# Side-chain recognition of Csm2 by a helical minibinder

The target was the CRISPR system Cms protein Csm2 from Lachnospiraceae, a small subunit of a type III CRISPR complex.

Target sequence: MGGNNNNFTNNRGKSNTEKKRTPIDLNKENYVEQAEKVIQSLIDENGRNKILTTSKIRKLLSMVSDMYTKAKRLKTNTLDSEWLTKIQYFKMHTIYEAGRESTVKKFVEEAQIIEQIDSIKADKDRLILFCHYMEALVAYRKFLGGRDE

Starting 70-residue minibinder: NNLTPAERARNKREAIEQAKGFYKEDVALVHQIYKKYGGEFSEEYLQLVLNDARDYYQAFLAEIDAFYAQ

Computed backbone of the complex, before any changes:
Amino acid sequence: MGGNNNNFTNNRGKSNTEKKRTPIDLNKENYVEQAEKVIQSLIDENGRNKILTTSKIRKLLSMVSDMYTKAKRLKTNTLDSEWLTKIQYFKMHTIYEAGRESTVKKFVEEAQIIEQIDSIKADKDRLILFCHYMEALVAYRKFLGGRDE
Amino acid sequence: NNLTPAERARNKREAIEQAKGFYKEDVALVHQIYKKYGGEFSEEYLQLVLNDARDYYQAFLAEIDAFYAQ
Repeated sequence: MGGNNNNFTNNRGKSNTEKKRTPIDLNKENYVEQAEKVIQSLIDENGRNKILTTSKIRKLLSMVSDMYTKAKRLKTNTLDSEWLTKIQYFKMHTIYEAGRESTVKKFVEEAQIIEQIDSIKADKDRLILFCHYMEALVAYRKFLGGRDE
Repeated sequence: NNLTPAERARNKREAIEQAKGFYKEDVALVHQIYKKYGGEFSEEYLQLVLNDARDYYQAFLAEIDAFYAQ
């Protein structure tokens, strides 16, 4: 359904709100509930139609999928240096996405994504848990949020 | 579409200038991140994120072209 637009526009919102948050301590039992709470909090603060769309983090989601698939094939729980640099690339891109779009910034801050990335260190099980958390966040964004375009 | 051809051309040029501005901001942001995290990120990954920013810019130009091709 096309609108009657006479001019192309694309606005990048900025958020300057800093909030003190209780650290999220993820585990196999709570990550789904934590993801739901994060998305509900974003909706409560901003409205269903003013939270990130998943298209704005499509590259991040692609990287999560790739890491998950490859990590599941590892025979040991310790991630080697090549993995640590891959996680650092993912961290850098996440910070970049947050810096370029305020709805992504709010998501990254509320979900404490950077803190969760840092908590992986060299632990494969923590990496897999992080990937599950990201998937749960996306699922709840789609389930609870407004139009995801 | 109530715009004259000249007005559409001007609006397209303005949208392209905005896209260039966003790209310039993105490149500056990527370099700021790289510098802020001093040595945490390798130069190889700096280049990969710069390439990501360029890809976003090209996608934005394609959206502008599609909008004004109607």

The site was a helical face of Csm2 on which Tyr89, Met92, Ile95 and Tyr96 lay among polar residues such as Lys59, Lys91, His93, Glu97 and Arg100. Two binder helices and their connecting loop covered it, and the starting design also touched the target's N-terminal segment, from Asn6 to Arg12.

All structures and effects on binding described here were computed, and none was measured. Each step was compared with the reference, the best design up to that point.

## Step 1: N11T and F60W

Together, N11T and F60W made a far poorer predicted binder, and neither was kept. Binder Asn11 had rested against target Asn7, and binder Phe60 against target Phe8 and Asn10. The variant could not be placed reliably, leaving the cause unresolved.

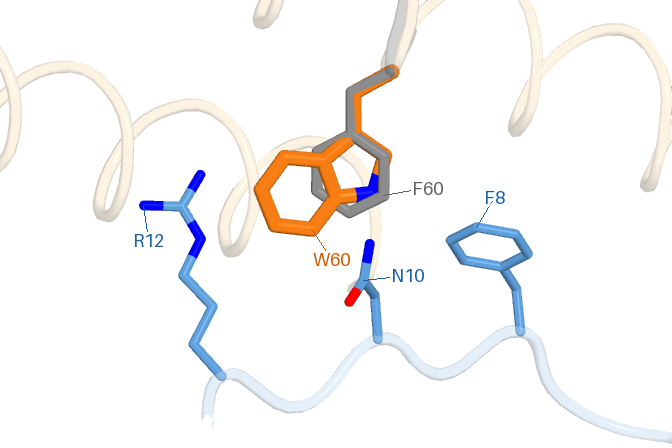
F60W, overlaid on the earlier pose, near target Phe8, Asn10 and Arg12, with the old side chain gray, the new one orange and target residues blue. These views use one predicted model apiece and draw its polar contacts as dashes; the text goes by what most predictions agree on, which may be fewer bonds.

## Step 2: F41I and F60E

With F41I and F60E the modelled interaction got stronger, and this design became the reference. In the binder's loop, Phe41 had covered target Gln88, Lys91, Met92 and Ile95, whereas isoleucine reached only Gln88. In the second helix, Glu60 still packed against target Phe8 and Asn10 and added a hydrogen bond to Asn10. That bond may have helped offset the lost packing, but neither substitution was tested alone.

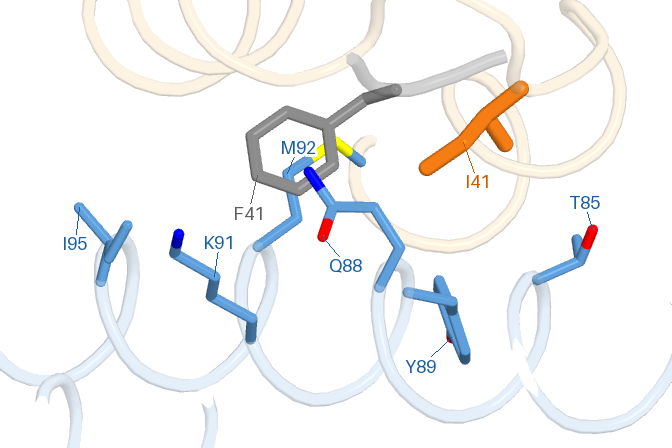
F41I beside target Gln88, Lys91, Met92 and Ile95.

## Step 3: G38P

G38P was expected to hurt binding and was dropped. Binder Gly38 had only grazed target Met92, but with proline, neighboring Tyr37 and Ile41 lost their contacts with target Gln88. Proline's constrained backbone probably reshaped the loop.

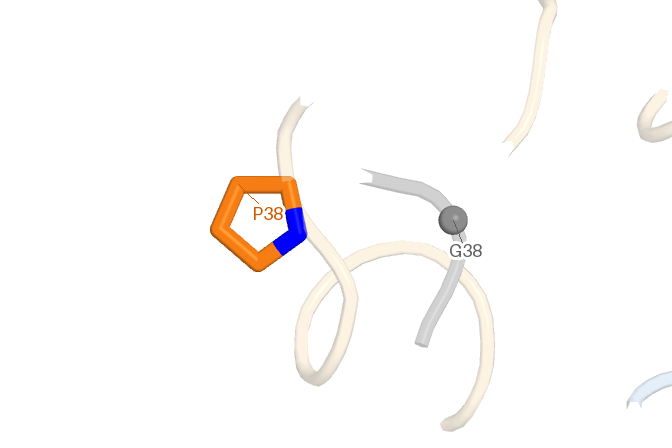
G38P, with the old binder overlaid on the new pose and no target residue close enough to draw.

## Step 4: E60R and Y68F

The pair E60R and Y68F greatly weakened the modelled interaction and was discarded. Binder Arg60 touched target Phe8 but no longer bonded to Asn10. Binder Tyr68 had packed against Phe8 and hydrogen-bonded to its backbone, while phenylalanine, lacking the hydroxyl, made no lasting contact. Either loss could have mattered.

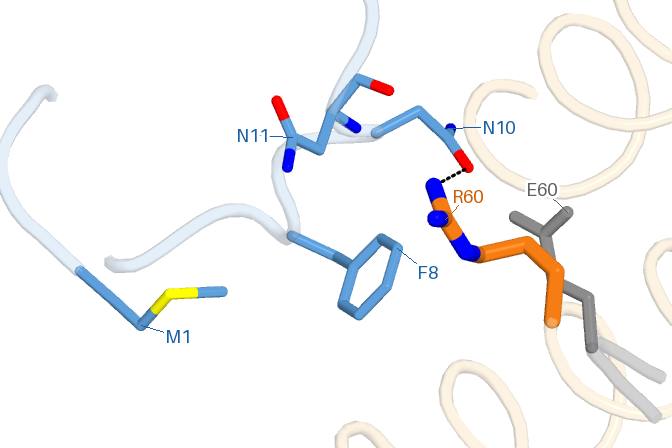
E60R near target Phe8, Asn10 and Asn11.

## Step 5: L3V and F22L

L3V with F22L gave a poorer predicted binder, so the reference stood. Binder Val3 lost leucine's contact with target Asn6. Binder Phe22 had lain against target Asn10 and Arg12, but leucine only brushed Arg12. Both smaller side chains apparently fell short of the N-terminal segment.

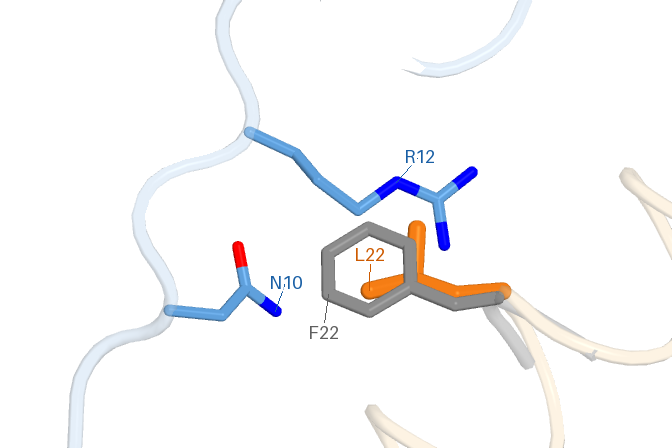
F22L beside target Asn10 and Arg12.

## Step 6: F22Q and Y56E

F22Q and Y56E were predicted to hurt binding severely and were not retained. Binder Gln22 made no persistent contact. Binder Tyr56 had packed against target Tyr96, Glu97 and Arg100 and hydrogen-bonded to Glu97. Glutamate formed a salt bridge with Arg100 but placed a negative charge beside Glu97, so repulsion may have compounded the lost packing.

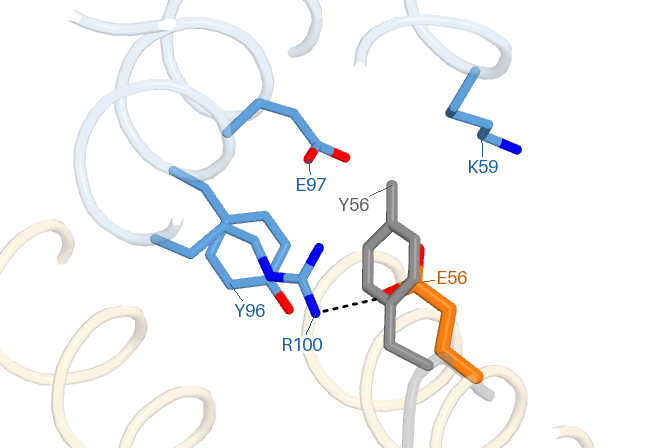
Y56E among target Lys59, Tyr96, Glu97 and Arg100.

## Step 7: V49A and A53E

After V49A and A53E the modelled interaction was far weaker, and the variant was set aside. Binder Val49 had sat against target Tyr89, His93 and Tyr96, with binder Ala53 at the edge of Tyr96. No dependable pose emerged. Removing nonpolar bulk and adding charge beside these rings were both plausible causes.

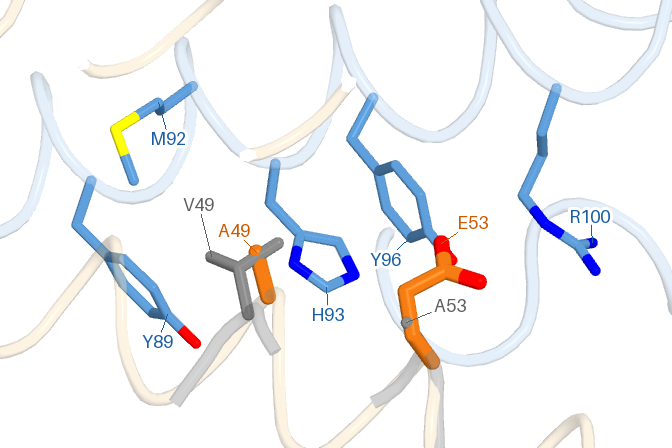
V49A and A53E, overlaid on the earlier pose, near target Tyr89, His93 and Tyr96.

## Step 8: D26T and Y37H

Combining D26T and Y37H produced a much poorer predicted binder, which was rejected. In the binder's first helix, Asp26 had formed salt bridges with target Arg12 and Arg100 and a hydrogen bond with Tyr96, while Tyr37 had packed against target Ile95. Neutral threonine could not supply those salt bridges, though without a trustworthy pose this explanation remained tentative.

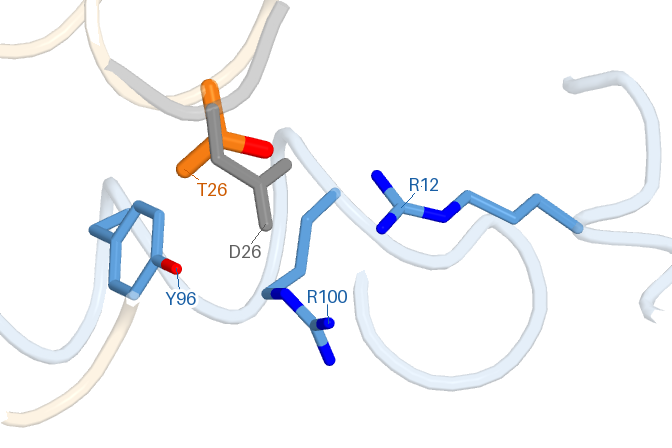
D26T, overlaid on the earlier pose, near target Arg12, Tyr96 and Arg100.

## Step 9: Y45V

Y45V alone made the modelled interaction much stronger and gave the new reference. In the binder's second helix, Tyr45 had leaned on target Thr85 and Tyr89, whereas valine packed against Gln88, Tyr89 and Met92. Binder Glu40 regained a salt bridge with target Lys91, and binder Asp52 a hydrogen bond with target Tyr89, both lost in step 2. The compact side chain probably let the helix seat better.

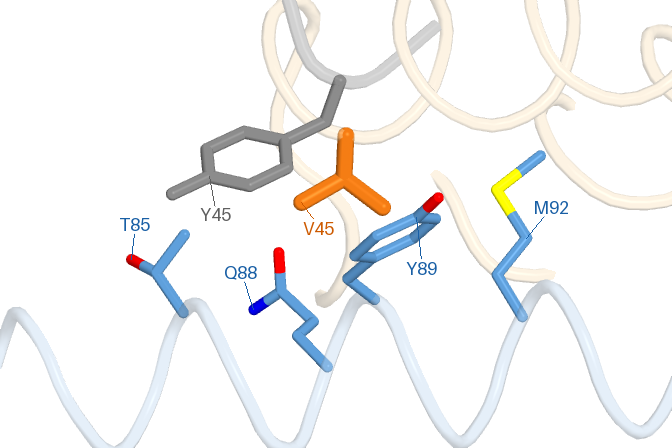
Y45V among target Thr85, Gln88, Tyr89 and Met92.

## Step 10: I33T and Y56F

I33T and Y56F were expected to hurt considerably, and neither was adopted. Binder Thr33 kept contact with target Met92 and Ile95 but, unlike isoleucine, missed Tyr96. Binder Phe56 preserved tyrosine's packing without its hydrogen bonds to target His93 and Glu97. Nonpolar and polar contacts were lost together, so their shares could not be separated.

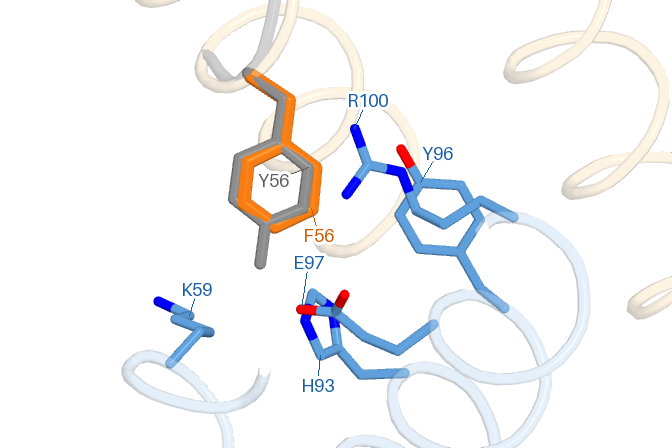
Y56F near target His93, Tyr96, Glu97 and Arg100.

## Step 11: I41F and R54E

The design carrying I41F and R54E was a better predicted binder and took over as the reference. Binder Ile41 had by then been touching target Gln88 and Met92, and the restored phenylalanine extended to Lys91 and Ile95 as well. Binder position 54 made no steady contact as either residue. The broader packing was the likelier explanation, although the charge reversal may have contributed.

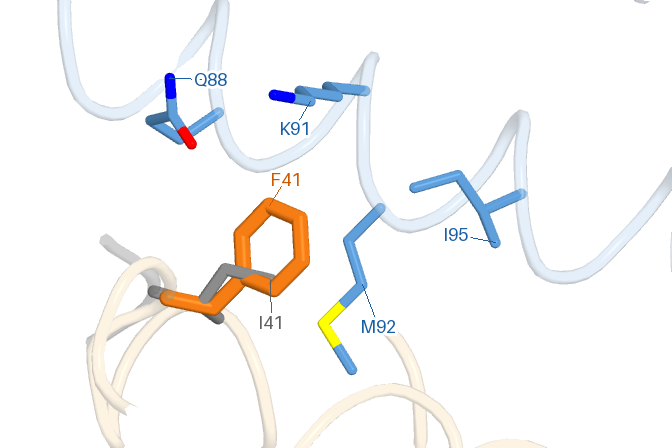
I41F against target Gln88, Lys91, Met92 and Ile95.

## Step 12: L29R and F41A

Under L29R and F41A the modelled interaction weakened sharply, and both were abandoned. Binder Leu29 had packed against target Tyr96, Gly99 and Arg100, whereas arginine merely skimmed Gly99. Binder Ala41 retained only target Gln88. The binder shifted and its Glu40 lost the salt bridge to target Lys91, consistent with the removal of nonpolar anchors.

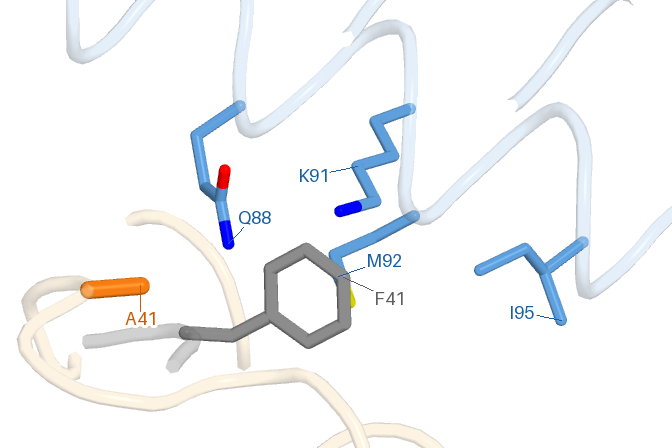
F41A near target Gln88, Lys91, Met92 and Ile95.

## Step 13: V45F

V45F yielded a far poorer predicted binder, so valine stayed. Like the original tyrosine, binder Phe45 touched target Thr85 and missed Met92. Further along the helix, binder Tyr56 lost its hydrogen bond to target His93. With both aromatic residues faring much worse than valine, the ring itself seemed to be the obstacle.

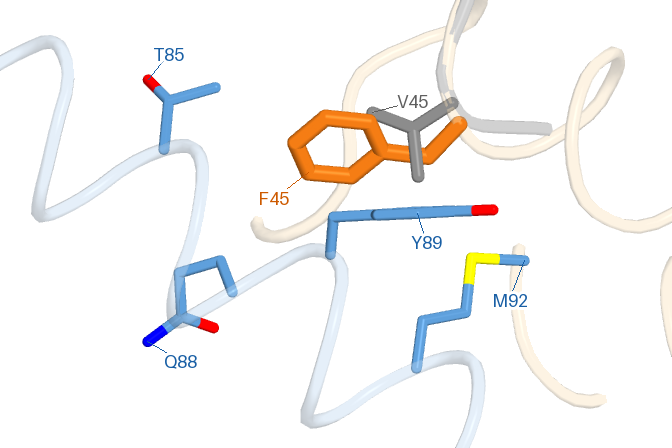
V45F near target Thr85, Gln88, Tyr89 and Met92, with the old binder overlaid on the new pose.

## Step 14: E44A

E44A left predicted binding essentially unchanged, and the reference was retained. Binder Glu44 had made only glancing contact with target Thr85, so alanine apparently had little to lose.

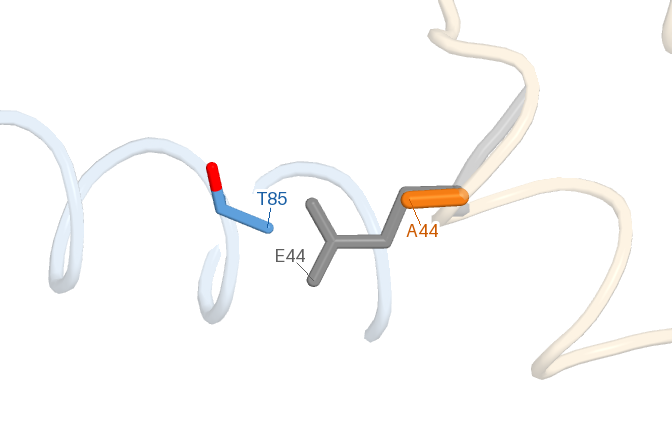
E44A near target Thr85.

## Step 15: E40Q and Y56N

E40Q and Y56N had no clear net effect on the modelled interaction and were not carried forward. Binder Gln40 traded the salt bridge to target Lys91 for a hydrogen bond and removed a negative charge near target Asp118. Binder Asn56 packed less extensively than tyrosine but hydrogen-bonded to target Tyr96 and Glu97. Position 56 thus seemed able to do without a ring, at least in this pairing.

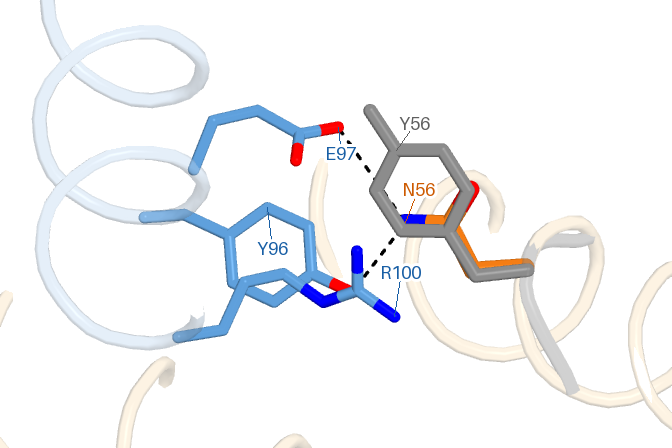
Y56N near target Tyr96, Glu97 and Arg100, with the old binder overlaid on the new pose.

## Step 16: E40F and D52R

Introducing E40F and D52R made the modelled interaction far weaker, and the reference held. Binder Phe40 packed against target Gln88 and Lys91 but could form no salt bridge. Binder Arg52 still contacted target Tyr89 and His93, yet lost aspartate's salt bridge to Lys59 and hydrogen bond to His93. Since step 15 had tolerated a neutral residue at 40, the charge reversal was suspect, though phenylalanine's bulk was not excluded.

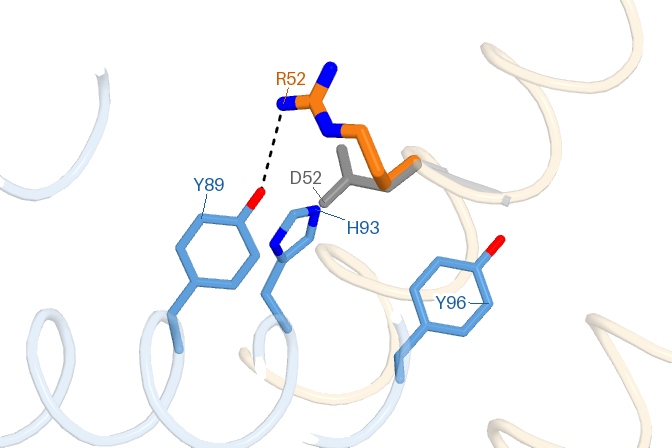
D52R near target Tyr89, His93 and Tyr96, with the old binder overlaid on the new pose.

## Step 17: L48M and E60D

L48M with E60D was expected neither to help nor to hurt appreciably, and was not kept. Binder Met48 packed against target Tyr89 as leucine had. Binder Glu60 no longer had a stable contact in the reference, and aspartate made none either.

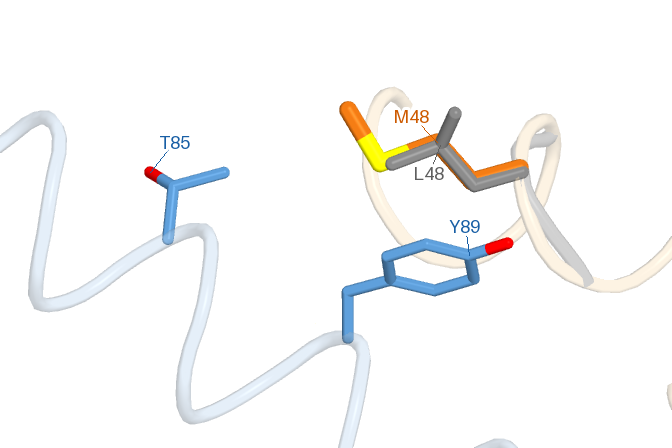
L48M near target Thr85 and Tyr89, with the old binder overlaid on the new pose.

## The final design

The best design came from step 11. It differed from the start by Y45V, R54E and F60E and was a far better predicted binder, with a confidently modelled interface.

Final sequence: NNLTPAERARNKREAIEQAKGFYKEDVALVHQIYKKYGGEFSEEVLQLVLNDAEDYYQAELAEIDAFYAQ

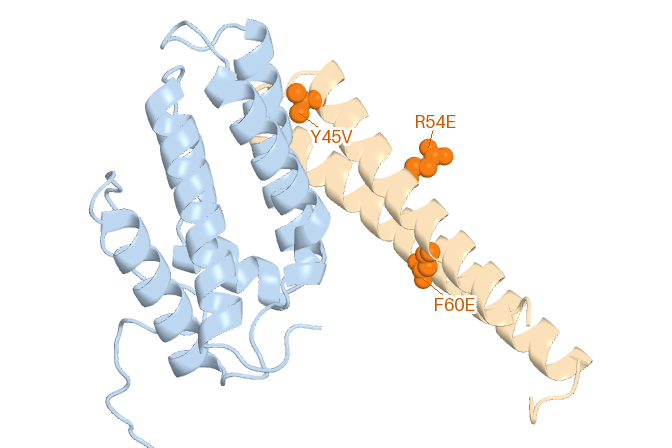
The final complex, with the target pale blue, the binder pale orange and side chains differing from the start as orange spheres.

## What Csm2 wanted from a binder

The predictions favored nonpolar cover over target Tyr89, Met92, Ile95 and Tyr96, supplied by binder Leu29, Val30, Ile33, Tyr37, Phe41, Val45, Leu48 and Val49. The clearest preference was for compact valine over an aromatic ring at 45, whereas a broad ring appeared to suit 41. Proline at loop position 38 was disfavored, as were pairs that included a smaller or charged residue at 29, 33 or 49.

Around this core, the models favored binder Asp26 facing target Arg100, binder Asp52 facing target Lys59, and a neutral hydrogen-bond donor at 56 facing target Glu97, although this evidence came from paired substitutions. Binder position 40 accepted glutamate or glutamine beside target Lys91, and positions 44 and 48 tolerated the changes tried. The target's N-terminal contacts had dropped out of the final interface, leaving the helical face to carry the predicted binding.